# Design review of a nanobody against an FlxA-like protein

Target, an FlxA-like protein from Oxalobacteraceae (possibly a single domain): MVSSVLSGSARRMELSVSAQDQISMILKSIKGLRKKVVLLQKQLMEETDPQARVLLSKQIQDLQNTIALLERQIAQIEEAERRRAQMRQQAQLDMAAEHKRREQ

Starting nanobody, numbered sequentially along the chain: EVQLLESGGGLVQPGGSLRLSCAASGRTFSIKAMGWFRQAPGKGREFVATIYWSDGSTYYGDSVKGRFTISRDNSKNTAYLQMNSLRAEDTAVYYCAASRVSTRSYDLPEAYDYWGQGTQVTVSS

The two are predicted to dock like this:
Amino acid sequence: MVSSVLSGSARRMELSVSAQDQISMILKSIKGLRKKVVLLQKQLMEETDPQARVLLSKQIQDLQNTIALLERQIAQIEEAERRRAQMRQQAQLDMAAEHKRREQ
Amino acid sequence: EVQLLESGGGLVQPGGSLRLSCAASGRTFSIKAMGWFRQAPGKGREFVATIYWSDGSTYYGDSVKGRFTISRDNSKNTAYLQMNSLRAEDTAVYYCAASRVSTRSYDLPEAYDYWGQGTQVTVSS
């Protein structure tokens, strides 16, 4: 739910530089895999040998499974970054509350 | 598989408004988000705005927040960018982009699979 509370000025999704680099690399890999899936799908449409068709179908399925795994990895990185942002926000609130108590 | 066609660019005076359109055709059922980037001469592409198809969530770059509004027409597979209070620094080629990936990293160009050819917006007195 972190994204639903992003209304402050200058707010982008706050990701560390390392997380942004990881996500960018994964996105590039997904694009490459999708291009390969398209090429294999064209080969499958033209292939008539039953054993070759089974192999092509397996290769396509494996690539699609890899793409799904990579998308899950992006979600995991984003969730971890969201949790870290929540912990930083809570620490700031705790410090502000402690400061206010000392002023009373 | 998906083609994006931008329209609505042009010349406008400072303080003026423009509305950009991006019509998607082809296998549009795969689109998870549509957005806009812009590129001024000599600069890299800058994130402008994105709208997510599933929940209608919108996100804006800091330089345009409060002045630009992204929206969609559910019946036409079209995204719109309403640009108000335009400034000289908004001068750029505006690119529509569409993503097939379930990610909230909306400001990374790598998240977008399809790109339009771009439409020029010039803000000049």

All structures and effects on binding described here were computed, and none was measured.

1. The R104K variant was predicted to keep the binding strength of the starting design. In the binder's CDR3 loop, R104 had made a backbone hydrogen bond to target E78, and K104 kept that bond while also resting against E78. The swap preserved a long, positive side chain, and a backbone bond need not depend on the side chain, which probably explains the even result. R104 was retained.

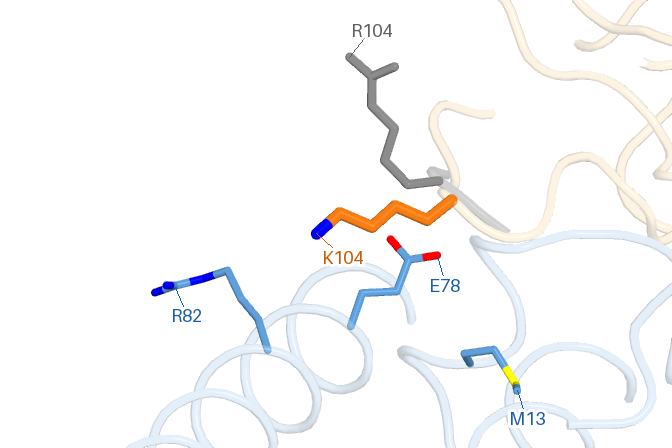
R104K beside target M13, E78 and R82, with the old side chain in gray, the new one in orange and target residues in blue. Here and below, any dashes link polar atoms that lie close in one sampled model; the text counts only contacts that most of the models share.

2. The binder was given the change D113G, and the predicted outcome for binding was a steep decline. D113, in CDR3, had formed a salt bridge with target R34, whereas the glycine variant could not be placed reliably on the target. Glycine removes the negative charge and loosens the backbone, and either effect could have contributed. D113 stayed.

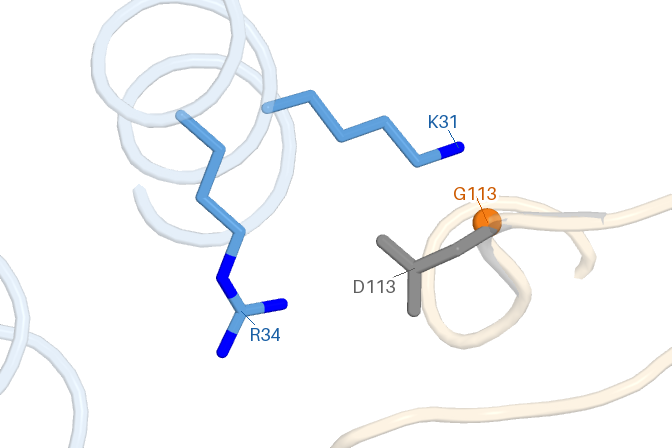
D113G laid onto the earlier design's pose, with target K31 and R34.

3. As a variant of the starting design, R100K was predicted to be a weaker binder. R100, in CDR3, had lain against target R34, bringing two positive charges close together. Lysine kept that charge, but with no dependable binding arrangement for the variant, the contacts could not show why it fared worse than arginine. The change was dropped.

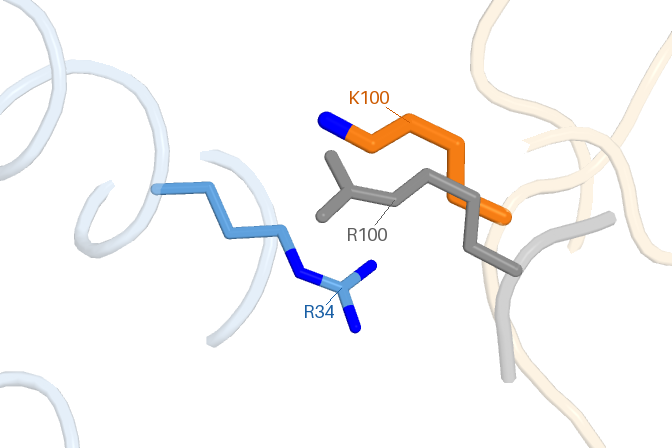
R100K with target R34.

4. With R100L, predicted binding went up. Like the arginine before it, L100 packed against target R34, and it also made a backbone hydrogen bond to that residue. An uncharged leucine can lie along the hydrocarbon stretch of an arginine without repelling its tip, so the gain plausibly came from keeping the packing while removing the charge conflict. This variant became the best design so far.

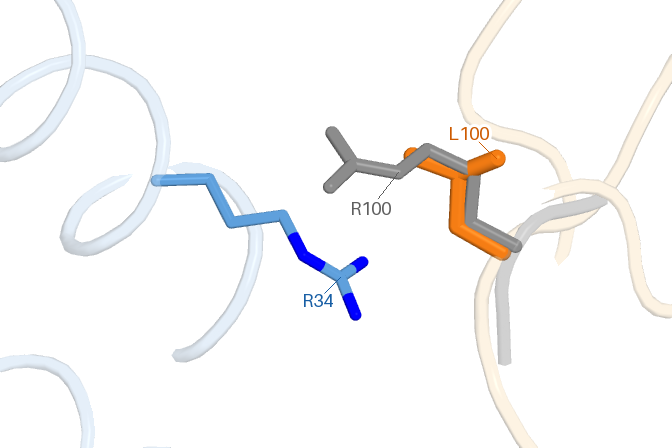
R100L with target R34.

5. Predicted affinity for the target after Y112K was reduced. Both the old and the new residue at this CDR3 position made a backbone hydrogen bond to target K31, although the binder shifted on the target. A new positive charge may have been unwelcome near target K31 and R34, but the unchanged contact did not itself explain the loss. Y112 was kept.

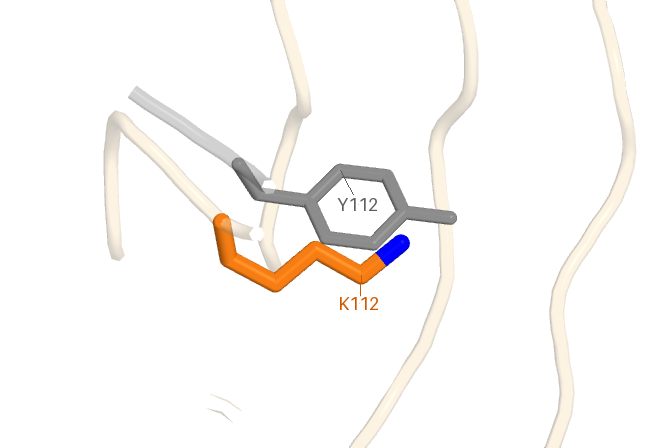
Y112K, with no target residue near enough to be drawn.

6. The modelled interaction of the V101T variant gained strength over the best design so far. V101, in CDR3, had packed against target L27 and E71, and T101 preserved both contacts while adding a hydrogen bond to target R34. Threonine has nearly the shape of valine, with a hydroxyl in place of one methyl, so it probably gave R34 a polar partner without spoiling the fit. The gain came despite the loss of a hydrogen bond from binder E110 to target S24. V101T was carried forward alongside R100L.

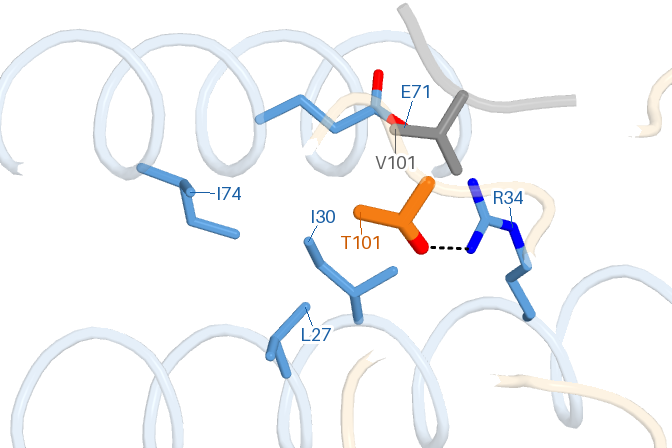
V101T among target L27, I30, R34, E71 and I74.

7. The change D107N left predicted binding about where it had been. D107, in CDR3, had packed against target R12 and formed a salt bridge with it, while neutral N107 found no lasting partner. Elsewhere, binder Y106, L108 and E110 gained contacts with target M13, Q20 and S24 respectively, and binder L100 lost its backbone bond to target R34. Either the salt bridge was worth little or the new contacts made up for it. D107N was not adopted.

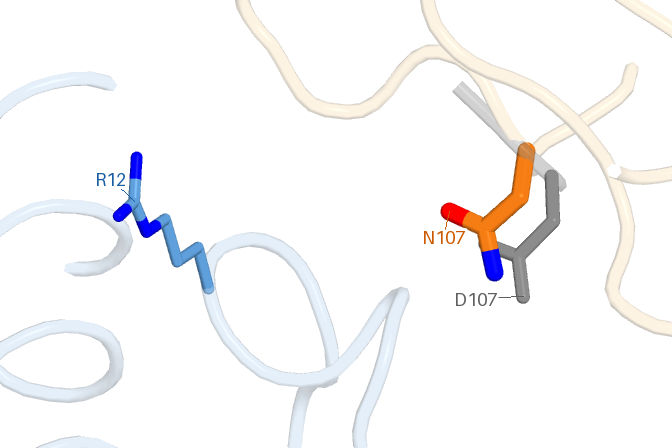
D107N with target R12.

8. As a variant of the best design so far, R104F was predicted to be about as effective a binder. F104 kept the backbone hydrogen bond to target E78, packed against that residue and added a backbone bond to target R12. Binder Y59 also met target R12, and binder E110 regained its bond to target S24. These extra contacts brought no clear benefit, suggesting that position 104 tolerated very different side chains without rewarding them. R104 remained.

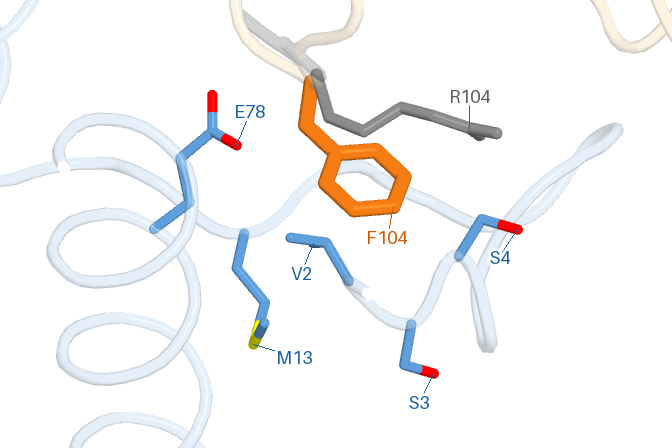
R104F with target V2, S3, S4, M13 and E78.

9. With S105G, Y106L and D113P together in CDR3, predicted binding went down sharply. S105 had hydrogen-bonded to target E78 through both backbone and side chain, Y106 had leaned on target R12, and D113 had paired with target R34. No trustworthy complex emerged for the variant. Losing the acid at 113 was a plausible cause, given D113G, but glycine and proline could also have reshaped the loop, and the effects could not be separated. All three were discarded.

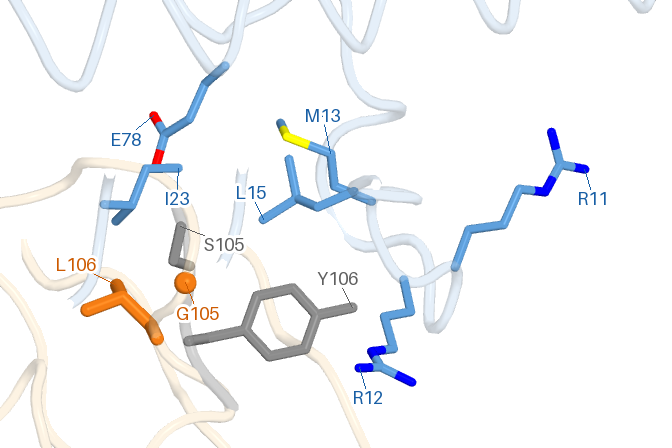
Y106L and S105G laid onto the earlier design's pose, with target R11, R12, M13, L15, I23 and E78.

10. Computed affinity after S57R and Y59L in CDR2, together with D107W in CDR3, was improved. W107 gave up the aspartate's salt bridge to target R12 but spread across target R12, M13 and L15, a stretch of loop whose long side chains could suit a broad aromatic ring. L59 packed against target R12, where Y59 had met R11. R57 only grazed target G8 and A10, and S57 had held no consistent contact. Binder T58 gained a backbone-to-backbone hydrogen bond with target A10, while binder R104 settled against target E78 and near the like charge of target R82. A broader hold on the target loop may explain the gain, though no single change could be credited. All three entered the best design so far.

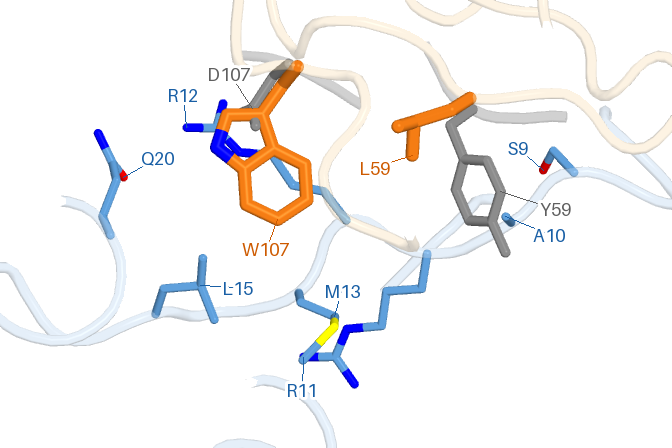
D107W and Y59L with target S9, A10, R11, R12, M13, L15 and Q20.

11. The variant combining R57Q, T101E and W107R lost a great deal of predicted strength against the best design so far. Neither Q57 nor R107 held on to the target. E101 formed a salt bridge with target R34, but it lost the threonine's packing and sat near the negative charge of target E71. The binder moved, and its T58 and L59 let go of the target loop while its L100 lost the backbone bond to R34. Charge repulsion and the loss of the tryptophan's surface may both have mattered, and none of the changes was kept.

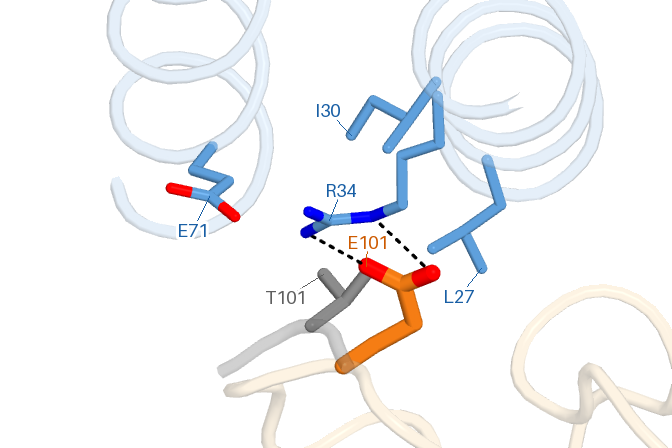
T101E among target L27, I30, R34 and E71.

12. The change R104D made no appreciable difference to predicted binding. R104 had packed against target M13 and E78, close to the positive target R82. D104 kept the backbone bond to E78 and formed a salt bridge with R82, but gave up the packing and placed its own negative charge beside E78. With opposite target charges so close together, reversing the binder's charge probably traded one conflict for another. R104 was again retained.

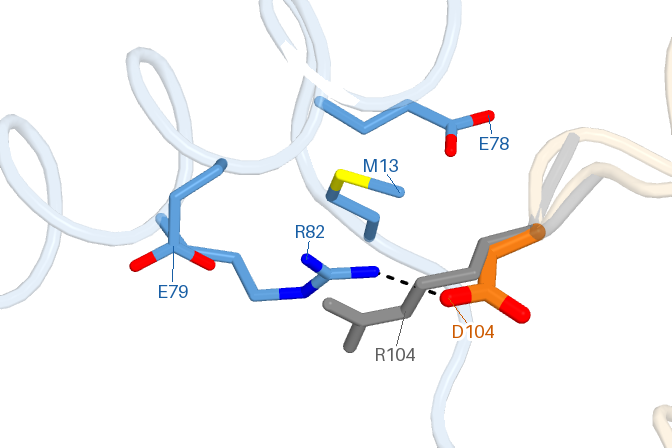
R104D with target M13, E78, E79 and R82.

13. The variant carrying R27Q in CDR1 with A111V and D113E in CDR3 was predicted to be a weaker binder than the best design so far. Binder Q27 lost the arginine's hydrogen bond to target Q41. V111 still touched target L27, and E113 kept both the packing against target K31 and the salt bridge to target R34. Nearby, binder E110 came away from target S24 and K28 and binder Y112 lost its backbone bond to K31, although binder S102 gained one to target E71. The bulkier residues at 111 and 113 may have unsettled their neighbors, but the lost Q41 bond could equally have counted. The set was dropped.

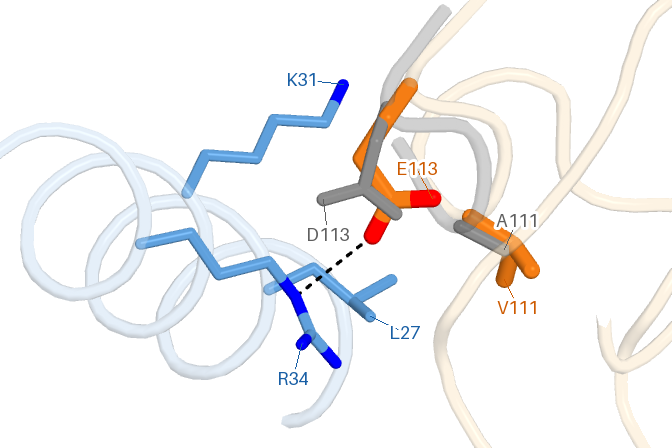
D113E and A111V with target L27, K31 and R34.

14. With S105K, predicted binding stayed about level. The serine's hydrogen bonds to target E78 gave way to lysine packing against target Q20 and I23 and a salt bridge with target E81. As the binder shifted, its W107 bonded to Q20 and its L108 and E110 reached target S24. In exchange, binder T58, L59 and T101 lost contacts with target A10, R12 and E71 respectively. Gains and losses appeared to cancel, and S105 stayed.

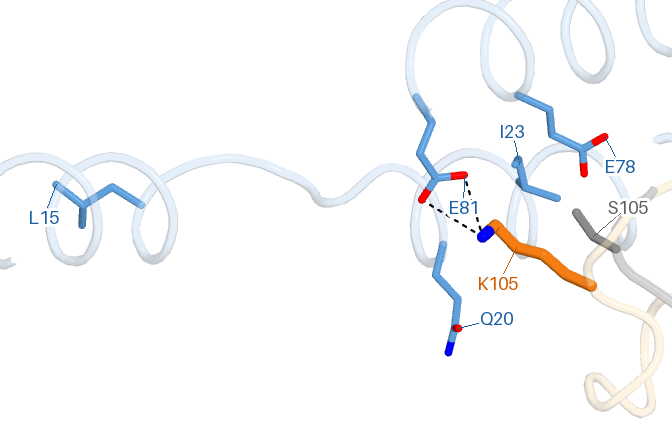
S105K with target L15, Q20, I23, E78 and E81.

15. Expected affinity after T101Y was greatly reduced. T101 had fitted against target L27 and E71 while bonding to target R34, and the tyrosine variant gave no convincing placement. Tyrosine also carries a hydroxyl, but on a ring that was probably too large for a site that had accommodated valine and threonine. T101 was kept.

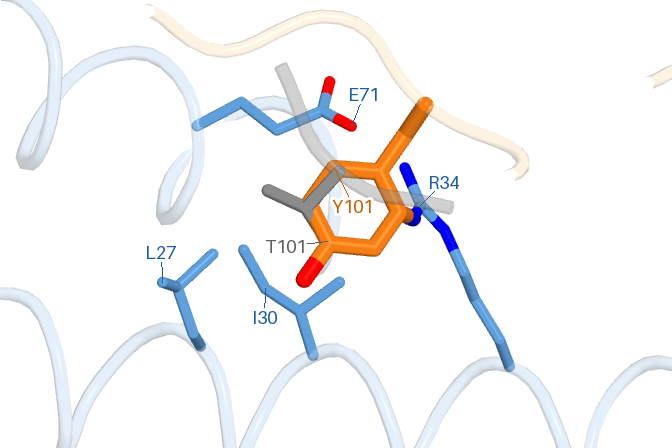
T101Y among target L27, I30, R34 and E71.

16. The modelled interaction of the variant with R27Y, S105G and L108Y lost much of its strength against the best design so far. Binder R27 had bonded to target Q41, binder S105 had bonded to target E78, and binder L108, in CDR3, had nestled against target Q20 and I23. The variant's position was too uncertain to show what replaced these contacts. Both variants containing S105G fared very poorly, perhaps through added loop flexibility, but that change was never tested alone. None of the three was adopted.

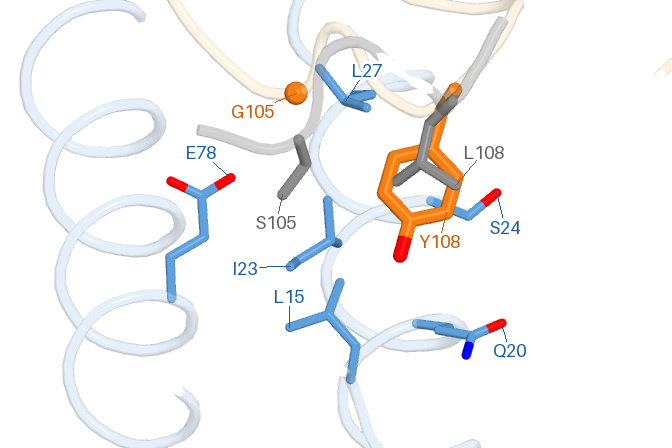
L108Y and S105G laid onto the target's surface near L15, Q20, I23, S24, L27 and E78.

The best design overall carried S57R, Y59L, R100L, V101T and D107W. It had a confidently modelled interface and was predicted to bind far better than the starting nanobody.

Final sequence: EVQLLESGGGLVQPGGSLRLSCAASGRTFSIKAMGWFRQAPGKGREFVATIYWSDGRTLYGDSVKGRFTISRDNSKNTAYLQMNSLRAEDTAVYYCAASLTSTRSYWLPEAYDYWGQGTQVTVSS

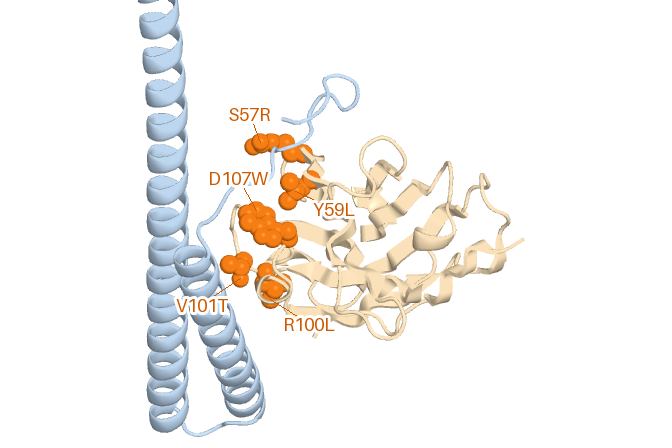
The whole final complex, with the target in pale blue, the binder in pale orange and side chains that differ from the start as orange spheres.

The predictions favor a binder whose CDR3 surrounds target R34 with complementary side chains: an uncharged leucine at 100, a small, hydrogen-bonding threonine at 101 and an aspartate at 113. Single changes support each of these choices, as well as tyrosine over lysine at 112. Along the target helices, binder 103 to 105 hold target E78, binder L108 covers target Q20 and I23, binder 110 to 112 lie along target S24, L27, K28 and K31, and binder R27 reaches target Q41. At the target loop from G8 to L15, the favored combination is a large aromatic residue at binder 107 with L59 and R57, supported only as a group. Binder position 104 accepts basic, acidic or aromatic side chains, and 105 accepts lysine as well as serine.

The predictions argue against a positive charge at binder 100, lysine at 112, a bulky ring at 101 and removal of the acid at 113. Glutamate at 101, glycine at 105 and arginine at 107 also merit caution, though they appeared only in combinations. An added salt bridge does not by itself promise better predicted binding, particularly where the target has a like charge nearby.